The binder covers a patch of phosphinothricin acetyltransferase made up of a helix, the loop that follows it, and a neighbouring strand and loop. Small and nonpolar side chains share this surface with several acidic ones. The binder is a 121-residue nanobody, numbered sequentially along its chain rather than by an antibody scheme.

Target sequence: MKYTFERLQKQHWPEVKEIYEMGIETEIATFETKAPSWEIWSATHDLICRLVALEVETNEVLGWAAISPVSNRAVYDGVGETSIYIRGDIRGQGLGTALLKELIAVTEKEGYWMLQAGIFPENRNSIKIHEGAGFRKVGTRERIGQLNGVWRDVELFERRSDVAGV

Starting nanobody: QVQLVESGGGLVQAGGSLRLSCAASGFTDDVWRMEWYRQAPGKEREGAEFVASIGHGTRYADSVKGRFTISRDNAKNTVYLQMNSLKPEDTAVYYCNVLLKYDRYGPELYWGQGTQVTVSA

Folding the sequences together gives this model.
Amino acid sequence: MKYTFERLQKQHWPEVKEIYEMGIETEIATFETKAPSWEIWSATHDLICRLVALEVETNEVLGWAAISPVSNRAVYDGVGETSIYIRGDIRGQGLGTALLKELIAVTEKEGYWMLQAGIFPENRNSIKIHEGAGFRKVGTRERIGQLNGVWRDVELFERRSDVAGV
Amino acid sequence: QVQLVESGGGLVQAGGSLRLSCAASGFTDDVWRMEWYRQAPGKEREGAEFVASIGHGTRYADSVKGRFTISRDNAKNTVYLQMNSLKPEDTAVYYCNVLLKYDRYGPELYWGQGTQVTVSA
Repeated sequence: MKYTFERLQKQHWPEVKEIYEMGIETEIATFETKAPSWEIWSATHDLICRLVALEVETNEVLGWAAISPVSNRAVYDGVGETSIYIRGDIRGQGLGTALLKELIAVTEKEGYWMLQAGIFPENRNSIKIHEGAGFRKVGTRERIGQLNGVWRDVELFERRSDVAGV
Repeated sequence: QVQLVESGGGLVQAGGSLRLSCAASGFTDDVWRMEWYRQAPGKEREGAEFVASIGHGTRYADSVKGRFTISRDNAKNTVYLQMNSLKPEDTAVYYCNVLLKYDRYGPELYWGQGTQVTVSA
């Protein structure tokens, strides 16, 4: 499989949303229960640190990754939370780790010194992707939130940049 | 109810300066991000160009970097756009928006009515 990475733009949204909705349906990827509109999604994610993986021959979206801020306090301006979604029919080909590494490179250029991810323990694939990209497990936040009335643990992962914020 | 009021637009000669204001009201202290967009003459609002944002640091469109400065007064829930070295290409209706993040309702995005900036040659 051949793919390239590009900045996520409005024209990609129909396919990005479809992939996001597939992730929501698993009930192991996010606390969200529905995908937002493009307008809301675009406003809540970093303008530059947002990527799609495109299949070279078909130009189909294979996955997406983006950063959202973790706090509106200025002292945390360089801290972002990752979101990464890979189309279900193409998992296990190393795309997730490659996409996340590209996102990391973009975020370092943009001054992010810390990336965080909250991952359900059941989402083994996301854990492997983040560990493969150099994230470390900080700990488990026990029963921190509810998804459809069910309490869920969240494992906190993070990666401190060696080049931004030094 | 949430309201955004832009002001400070007008007619200015090329090379001049304007300062736009966007006052936001009708909500508590949950402002996550405020942004400026502009709609050039003859363009649709849905195609408005990003200009600047403030919230988690500042960002600028390449076309305005070094000339425009976004700033924010949290006590007044007001964002400002200082526009220097204006060019005829900067002529547009400038809109602000605010992203509010509520734990219970999720994020909400509100737009102002716009203020006209006209830069004459």

Every structure and outcome here is a computed prediction, and none has been tested by experiment.

At the start, binder R33 in CDR1 and L99, P107 and L109 in CDR3 sit against the target helix around A43 and T44. Binder F50 rests on target L47, while binder W32 and H56 cover the stretch from target P69 to N72. Binder R59 forms salt bridges with target D46 and E110. Each variant is compared with the baseline, the best design so far.

Problem: G55S in the binder's CDR2: good idea or bad idea for binding?

Solution: Bad idea; predicted binding drops. The glycine only grazes target N72 and D77, and with serine the nanobody cannot be placed reliably. Glycine may be supplying a tight fit or a backbone shape that a side chain disturbs.

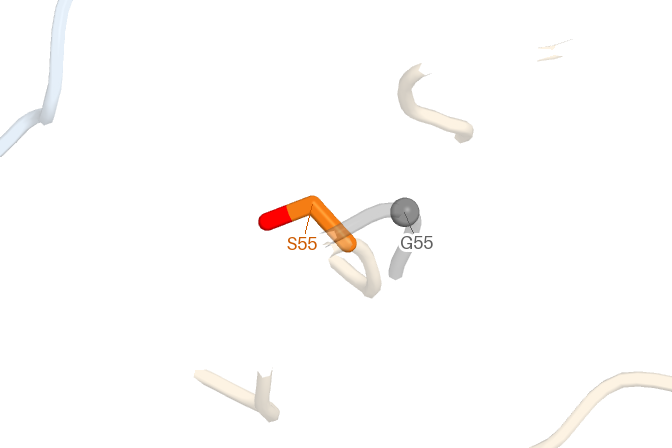
G55S is shown with the old residue gray and the new one orange; target residues, blue in other close-ups, are too distant to be drawn. Here and below, any dashes link polar atoms that lie close in one sampled model; the text counts only contacts that most of the models share.

Problem: Does G55E give the target a stronger partner than the baseline?

Solution: No, a weaker one is predicted. The glycine's light contact with target N72 and D77 gives way to an uncertain binding position. Glutamate could be repelled by D77, but neutral serine also does harm, so losing glycine is the simpler explanation.

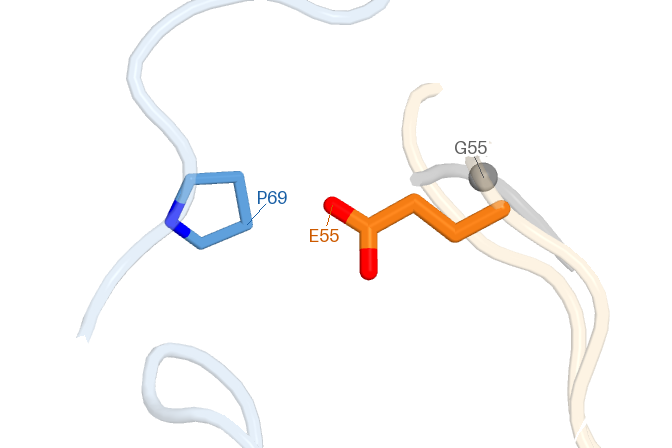
G55E is shown with target P69.

Problem: Does L109K, in CDR3, make the binder stick better to the target?

Solution: No, it makes predicted binding worse. The leucine lies against target E39 and A43. Lysine might seem a natural partner for E39, yet no dependable complex emerges, which suggests that leucine's nonpolar shape matters more than a possible charge pair.

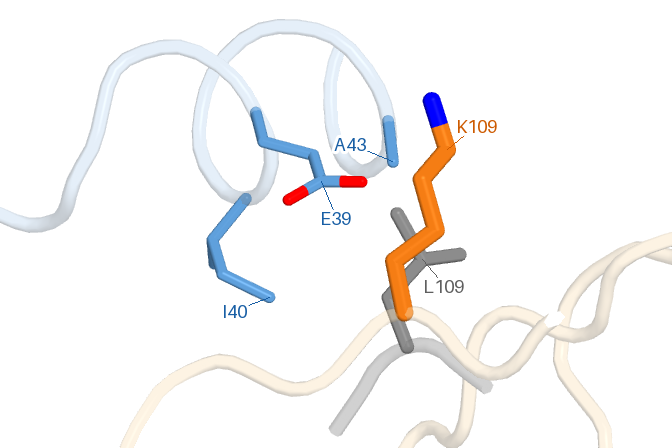
L109K is laid onto the earlier design's pose, beside target E39, I40 and A43.

Problem: Is the D29G variant, edited in CDR1, a weaker or stronger partner for the target?

Solution: Much stronger, the prediction says, and D29G joins the baseline. Neither aspartate nor glycine keeps a contact with the target here. Elsewhere, binder R59 gains packing against target L47 and I48, while binder P107 loses target I40. Removing a negative charge may help against an acidic patch, or glycine may let CDR1 settle differently, but either effect would be indirect.

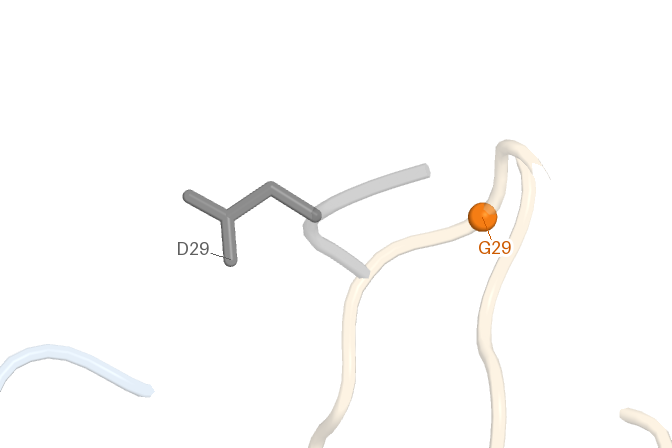
D29G is shown with the old binder laid onto the new pose and no target residue near enough to draw.

Problem: P107Q in CDR3: good idea or bad idea?

Solution: Bad idea; computed binding falls sharply. Proline rests on target T44, whereas the glutamine variant finds no convincing position. The ring probably both stiffens the loop and offers a compact surface to the helix.

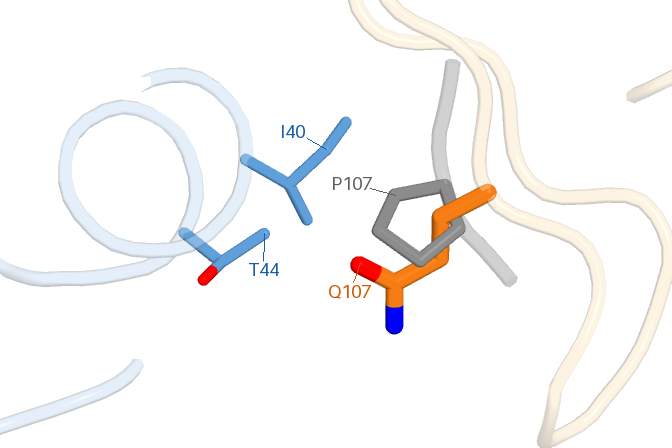
P107Q is shown with target I40 and T44.

Problem: Could you check whether Y102V, in CDR3, gives the target a stronger partner?

Solution: It gives a weaker one, as modelled. Neither residue holds a lasting target contact, but the backbone of binder V31 loses a hydrogen bond to target N72, and binder W32 comes off target V70. The tyrosine may help support CDR1 from within the nanobody.

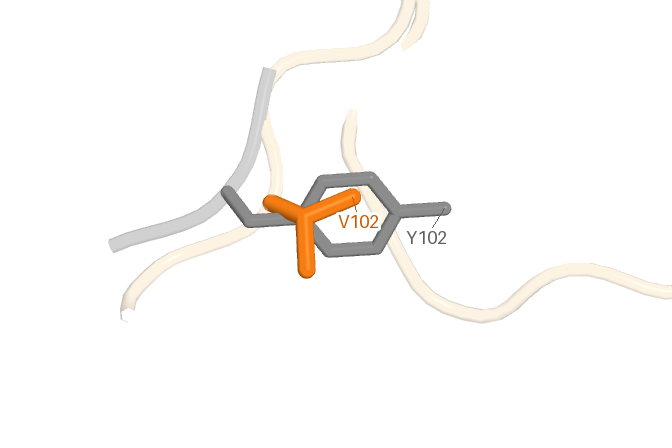
Y102V is shown with no target residue close enough to draw.

Problem: In your view, does L99F in CDR3 help the binder stick?

Solution: No, it makes predicted binding far worse. Leucine fits against target A43 and T44, and with phenylalanine there is no trustworthy placement. Both are hydrophobic, so the likely trouble is the larger, rigid ring so close to the helix.

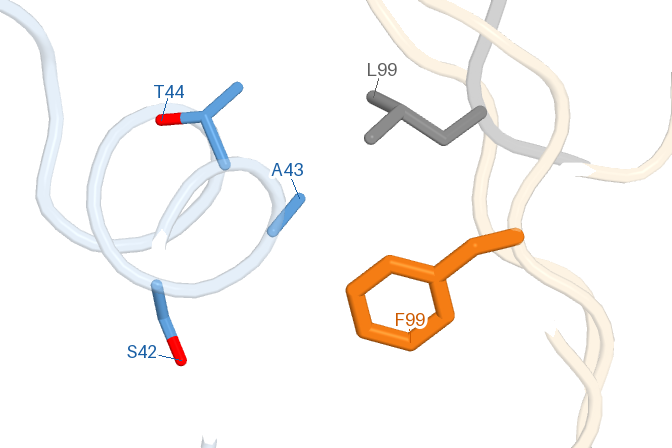
L99F is shown with target S42, A43 and T44.

Problem: Is the K101R variant, edited in CDR3, a weaker or stronger partner?

Solution: Apparently neither in the prediction, so the baseline keeps lysine. Both side chains are positive and only brush target T44. Binder R59 trades packing on target L47 for packing on target E110, with no evident net benefit.

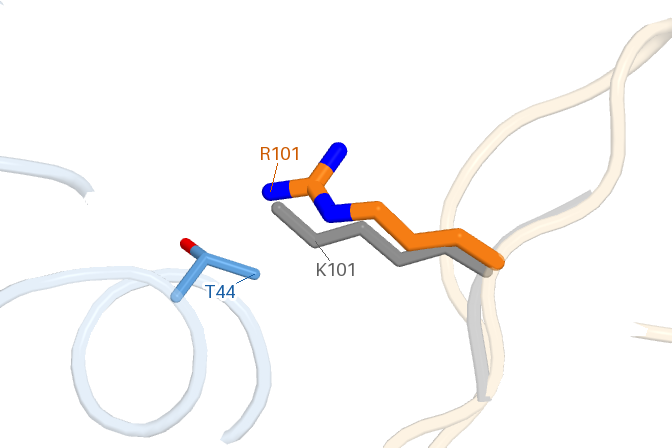
K101R is shown with target T44.

Problem: What about P107Y, good idea or bad idea for binding?

Solution: Bad idea; expected affinity drops steeply. Tyrosine still lies on target T44, as proline does, but binder W32 loses target V70 and binder R59 loses target L47. Together with the glutamine result, this suggests that proline contributes a loop shape as well as a contact.

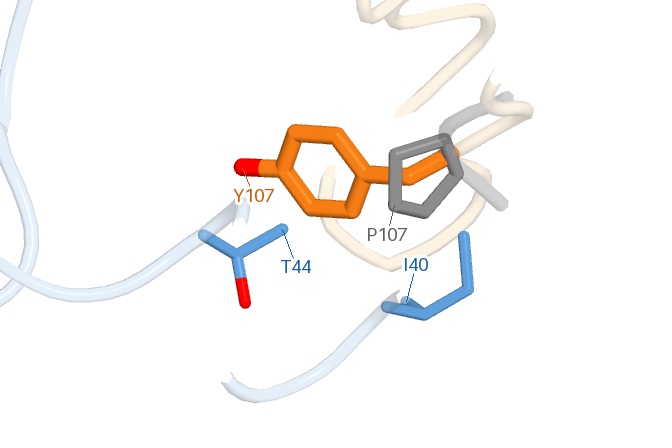
P107Y is shown with target I40 and T44.

Problem: Does F50Y, in CDR2, offer the target a stronger partner than the baseline?

Solution: No, it is computed to be weaker. Either ring meets target L47, but the contacts of binder R59 with that leucine and binder W32 with target V70 disappear. The added hydroxyl may be awkward in size or polarity at this nonpolar spot.

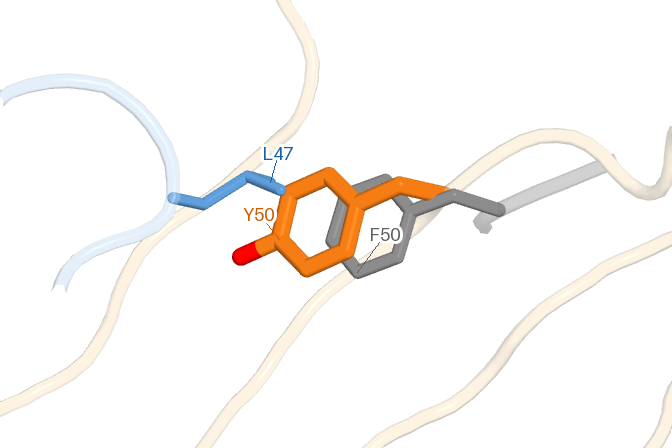
F50Y is shown with target L47.

Problem: Does L109Y make the binder hold the target better?

Solution: No, modelled binding is much worse. Leucine's packing against target E39 and A43 is replaced by a complex too uncertain to interpret. With both lysine and tyrosine disfavored, this CDR3 position seems to suit a moderately sized aliphatic side chain.

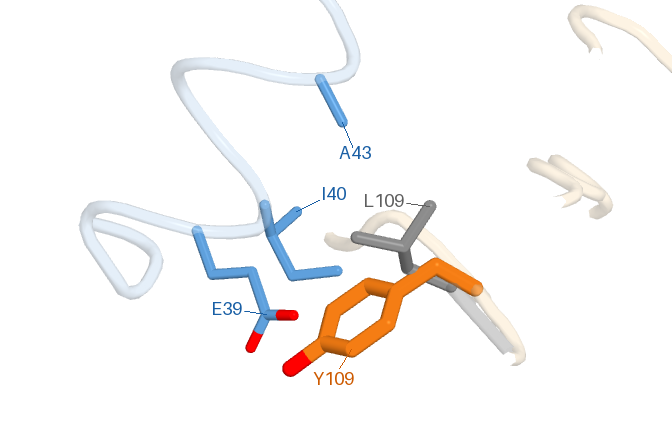
L109Y is laid onto the earlier design's pose, beside target E39, I40 and A43.

Problem: Is the S53F variant, edited in CDR2, a weaker or stronger partner?

Solution: Far weaker, by prediction. Serine has no persistent target contact, yet phenylalanine leaves the nanobody without a clear docking position. The serine may help organize CDR2 in a way that a bulky nonpolar ring cannot.

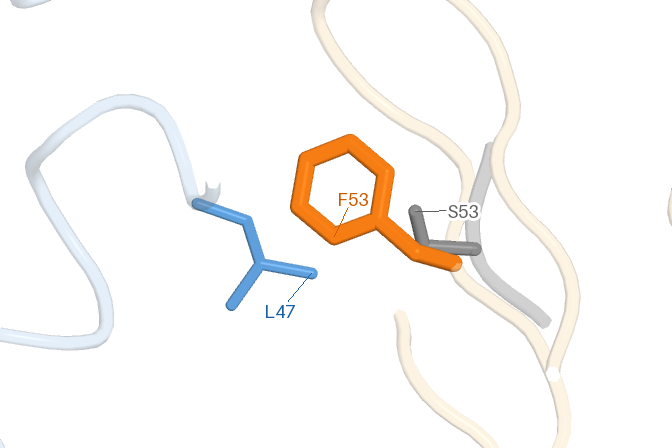
S53F is shown with target L47.

Problem: G55K: good idea or bad idea for binding?

Solution: Bad idea; predicted binding drops a long way. The baseline's glycine just reaches target D77, but lysine yields no reliable arrangement in which to judge a salt bridge. Neutral, negative and positive replacements all lose, pointing to a need for glycine itself.

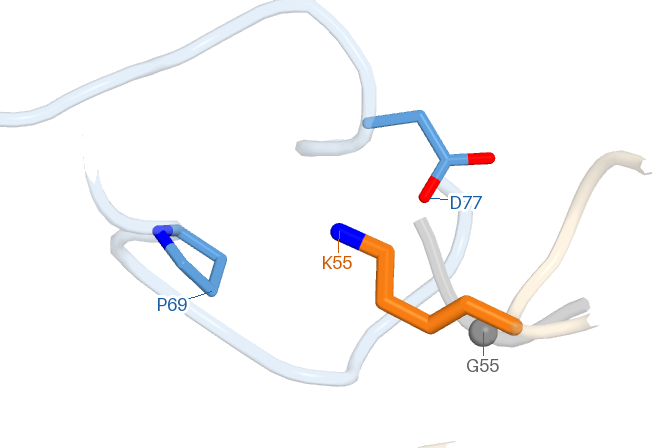
G55K is shown with target P69 and D77.

Problem: Can you tell whether Y105K, in CDR3, gives the target a stronger partner?

Solution: Yes, a stronger partner is predicted, and Y105K joins D29G in the baseline. Neither side chain touches the target consistently, and binder R59 loses its packing on target L47, so the contacts do not explain the gain. Extra positive charge may suit the acidic surface from a distance.

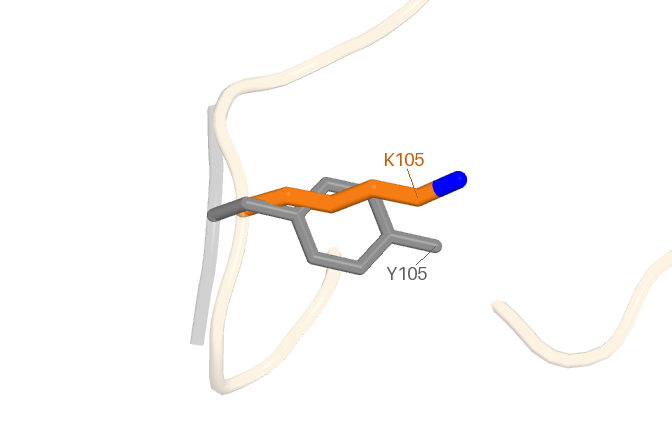
Y105K is shown with no target residue near enough to draw.

Problem: Would you expect S53A to make the binder stick better?

Solution: No, it makes computed binding far worse. Alanine grazes target L47, where serine has no regular contact, and binder R33 gains a hydrogen bond to the backbone of target S42. However, binder R59 loses its salt bridge to target E110, and binder W32 leaves target V70. Since small alanine and large phenylalanine both do harm, the serine hydroxyl may be what CDR2 needs.

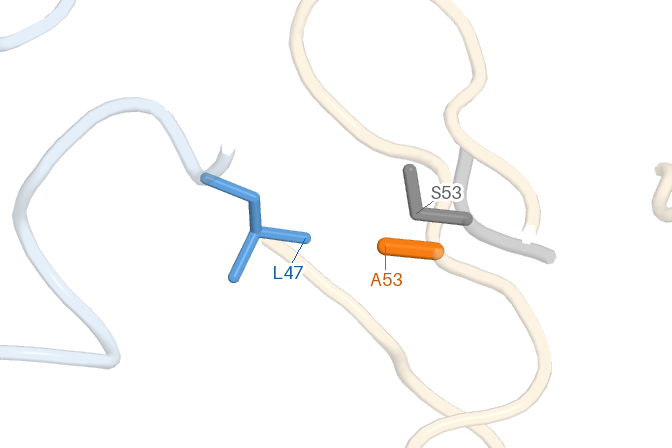
S53A is shown with target L47.

Problem: Is the E108H variant, edited in CDR3, a weaker or stronger partner?

Solution: Much weaker, it appears from the prediction. Glutamate skims target I40, while histidine makes no sustained contact. Binder R59 regains target L47, and binder W32 loses target V70. These small shifts hardly explain so large a drop, but removing negative charge is evidently not always helpful.

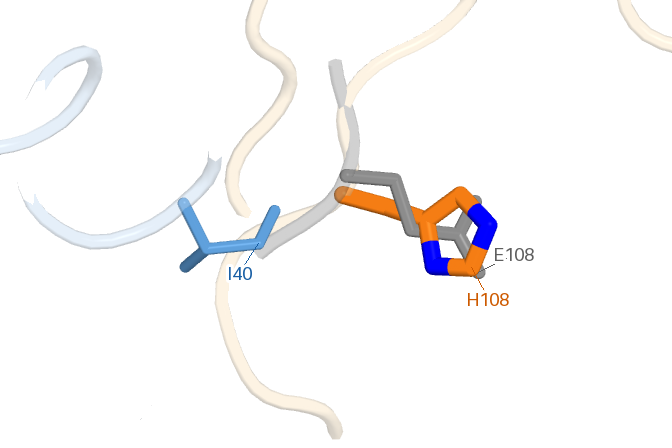
E108H is shown with target I40.

Problem: G106N in CDR3: good idea or bad idea?

Solution: Bad idea; modelled binding drops. Neither residue engages the target steadily, and the one contact change is an added hydrogen bond from binder R33 to the backbone of target S42. That does not account for the loss, though glycine may ease the bend beside binder P107.

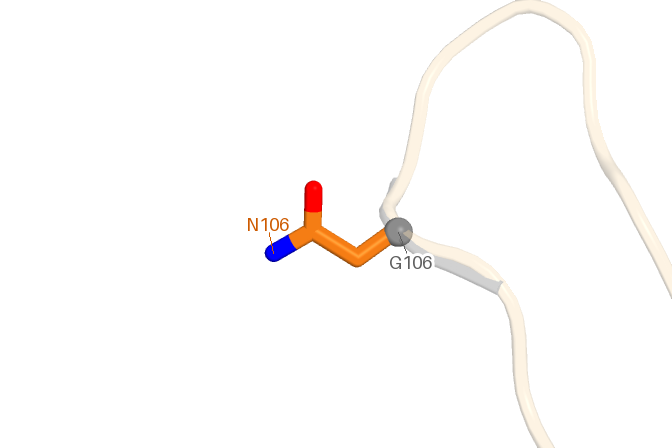
G106N is shown with no target residue close enough to draw.

Problem: Does F50W give the target a stronger partner than the baseline?

Solution: No, a weaker one is expected. Tryptophan sits against target L47 just as phenylalanine does, and gains no new partner. Given the tyrosine result, phenylalanine may already fill the useful space.

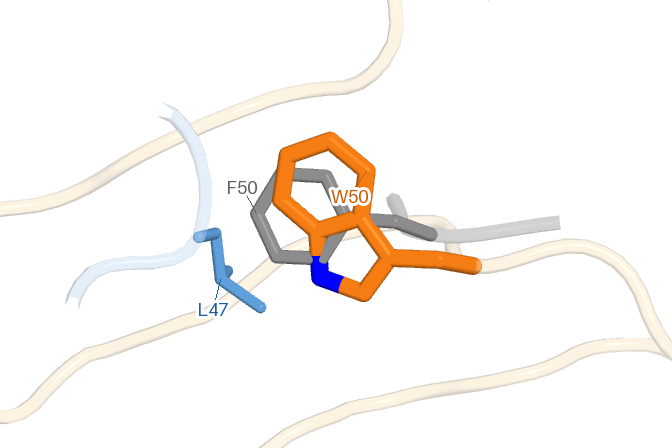
F50W is shown with target L47.

The best design overall carries D29G and Y105K. It is predicted to bind far better than the start, with moderate confidence in its interface.

Final nanobody: QVQLVESGGGLVQAGGSLRLSCAASGFTGDVWRMEWYRQAPGKEREGAEFVASIGHGTRYADSVKGRFTISRDNAKNTVYLQMNSLKPEDTAVYYCNVLLKYDRKGPELYWGQGTQVTVSA

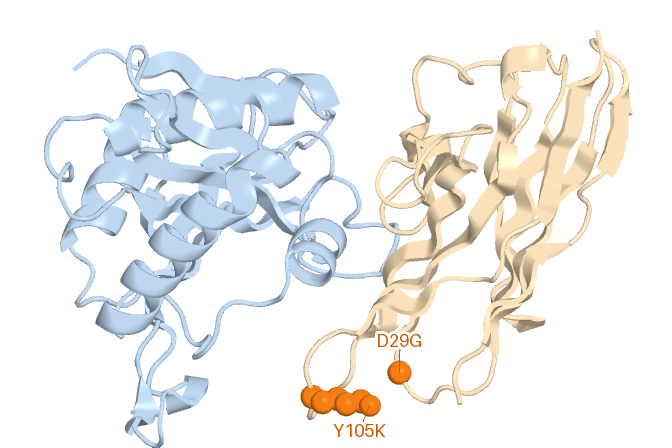
The whole final complex is shown with the target pale blue, the binder pale orange and the side chains that differ from the start as orange spheres.

On the target helix, the predictions favor compact nonpolar side chains: binder L99 on target A43 and T44, binder P107 on T44, and binder L109 on A43. Binder R33 adds packing and a hydrogen bond to the backbone of A43. On target L47, binder F50 is preferred to either larger aromatic.

The rest of the modelled interface uses rings and polar pairings that no edit tests directly. Binder W32 spans target P69 to N72, and binder H56 lies on target P69 and D77. The backbone of binder G57 hydrogen bonds to D77, while binder R59 pairs with target D46 and E110.

Away from the main contacts, the predictions favor glycine at binder position 29 and lysine at 105, along with keeping binder S53, G55, Y102, G106 and E108. They argue against enlarging side chains that already fit, adding a charge merely because its opposite lies nearby, and assuming that a residue with little target contact is free to change.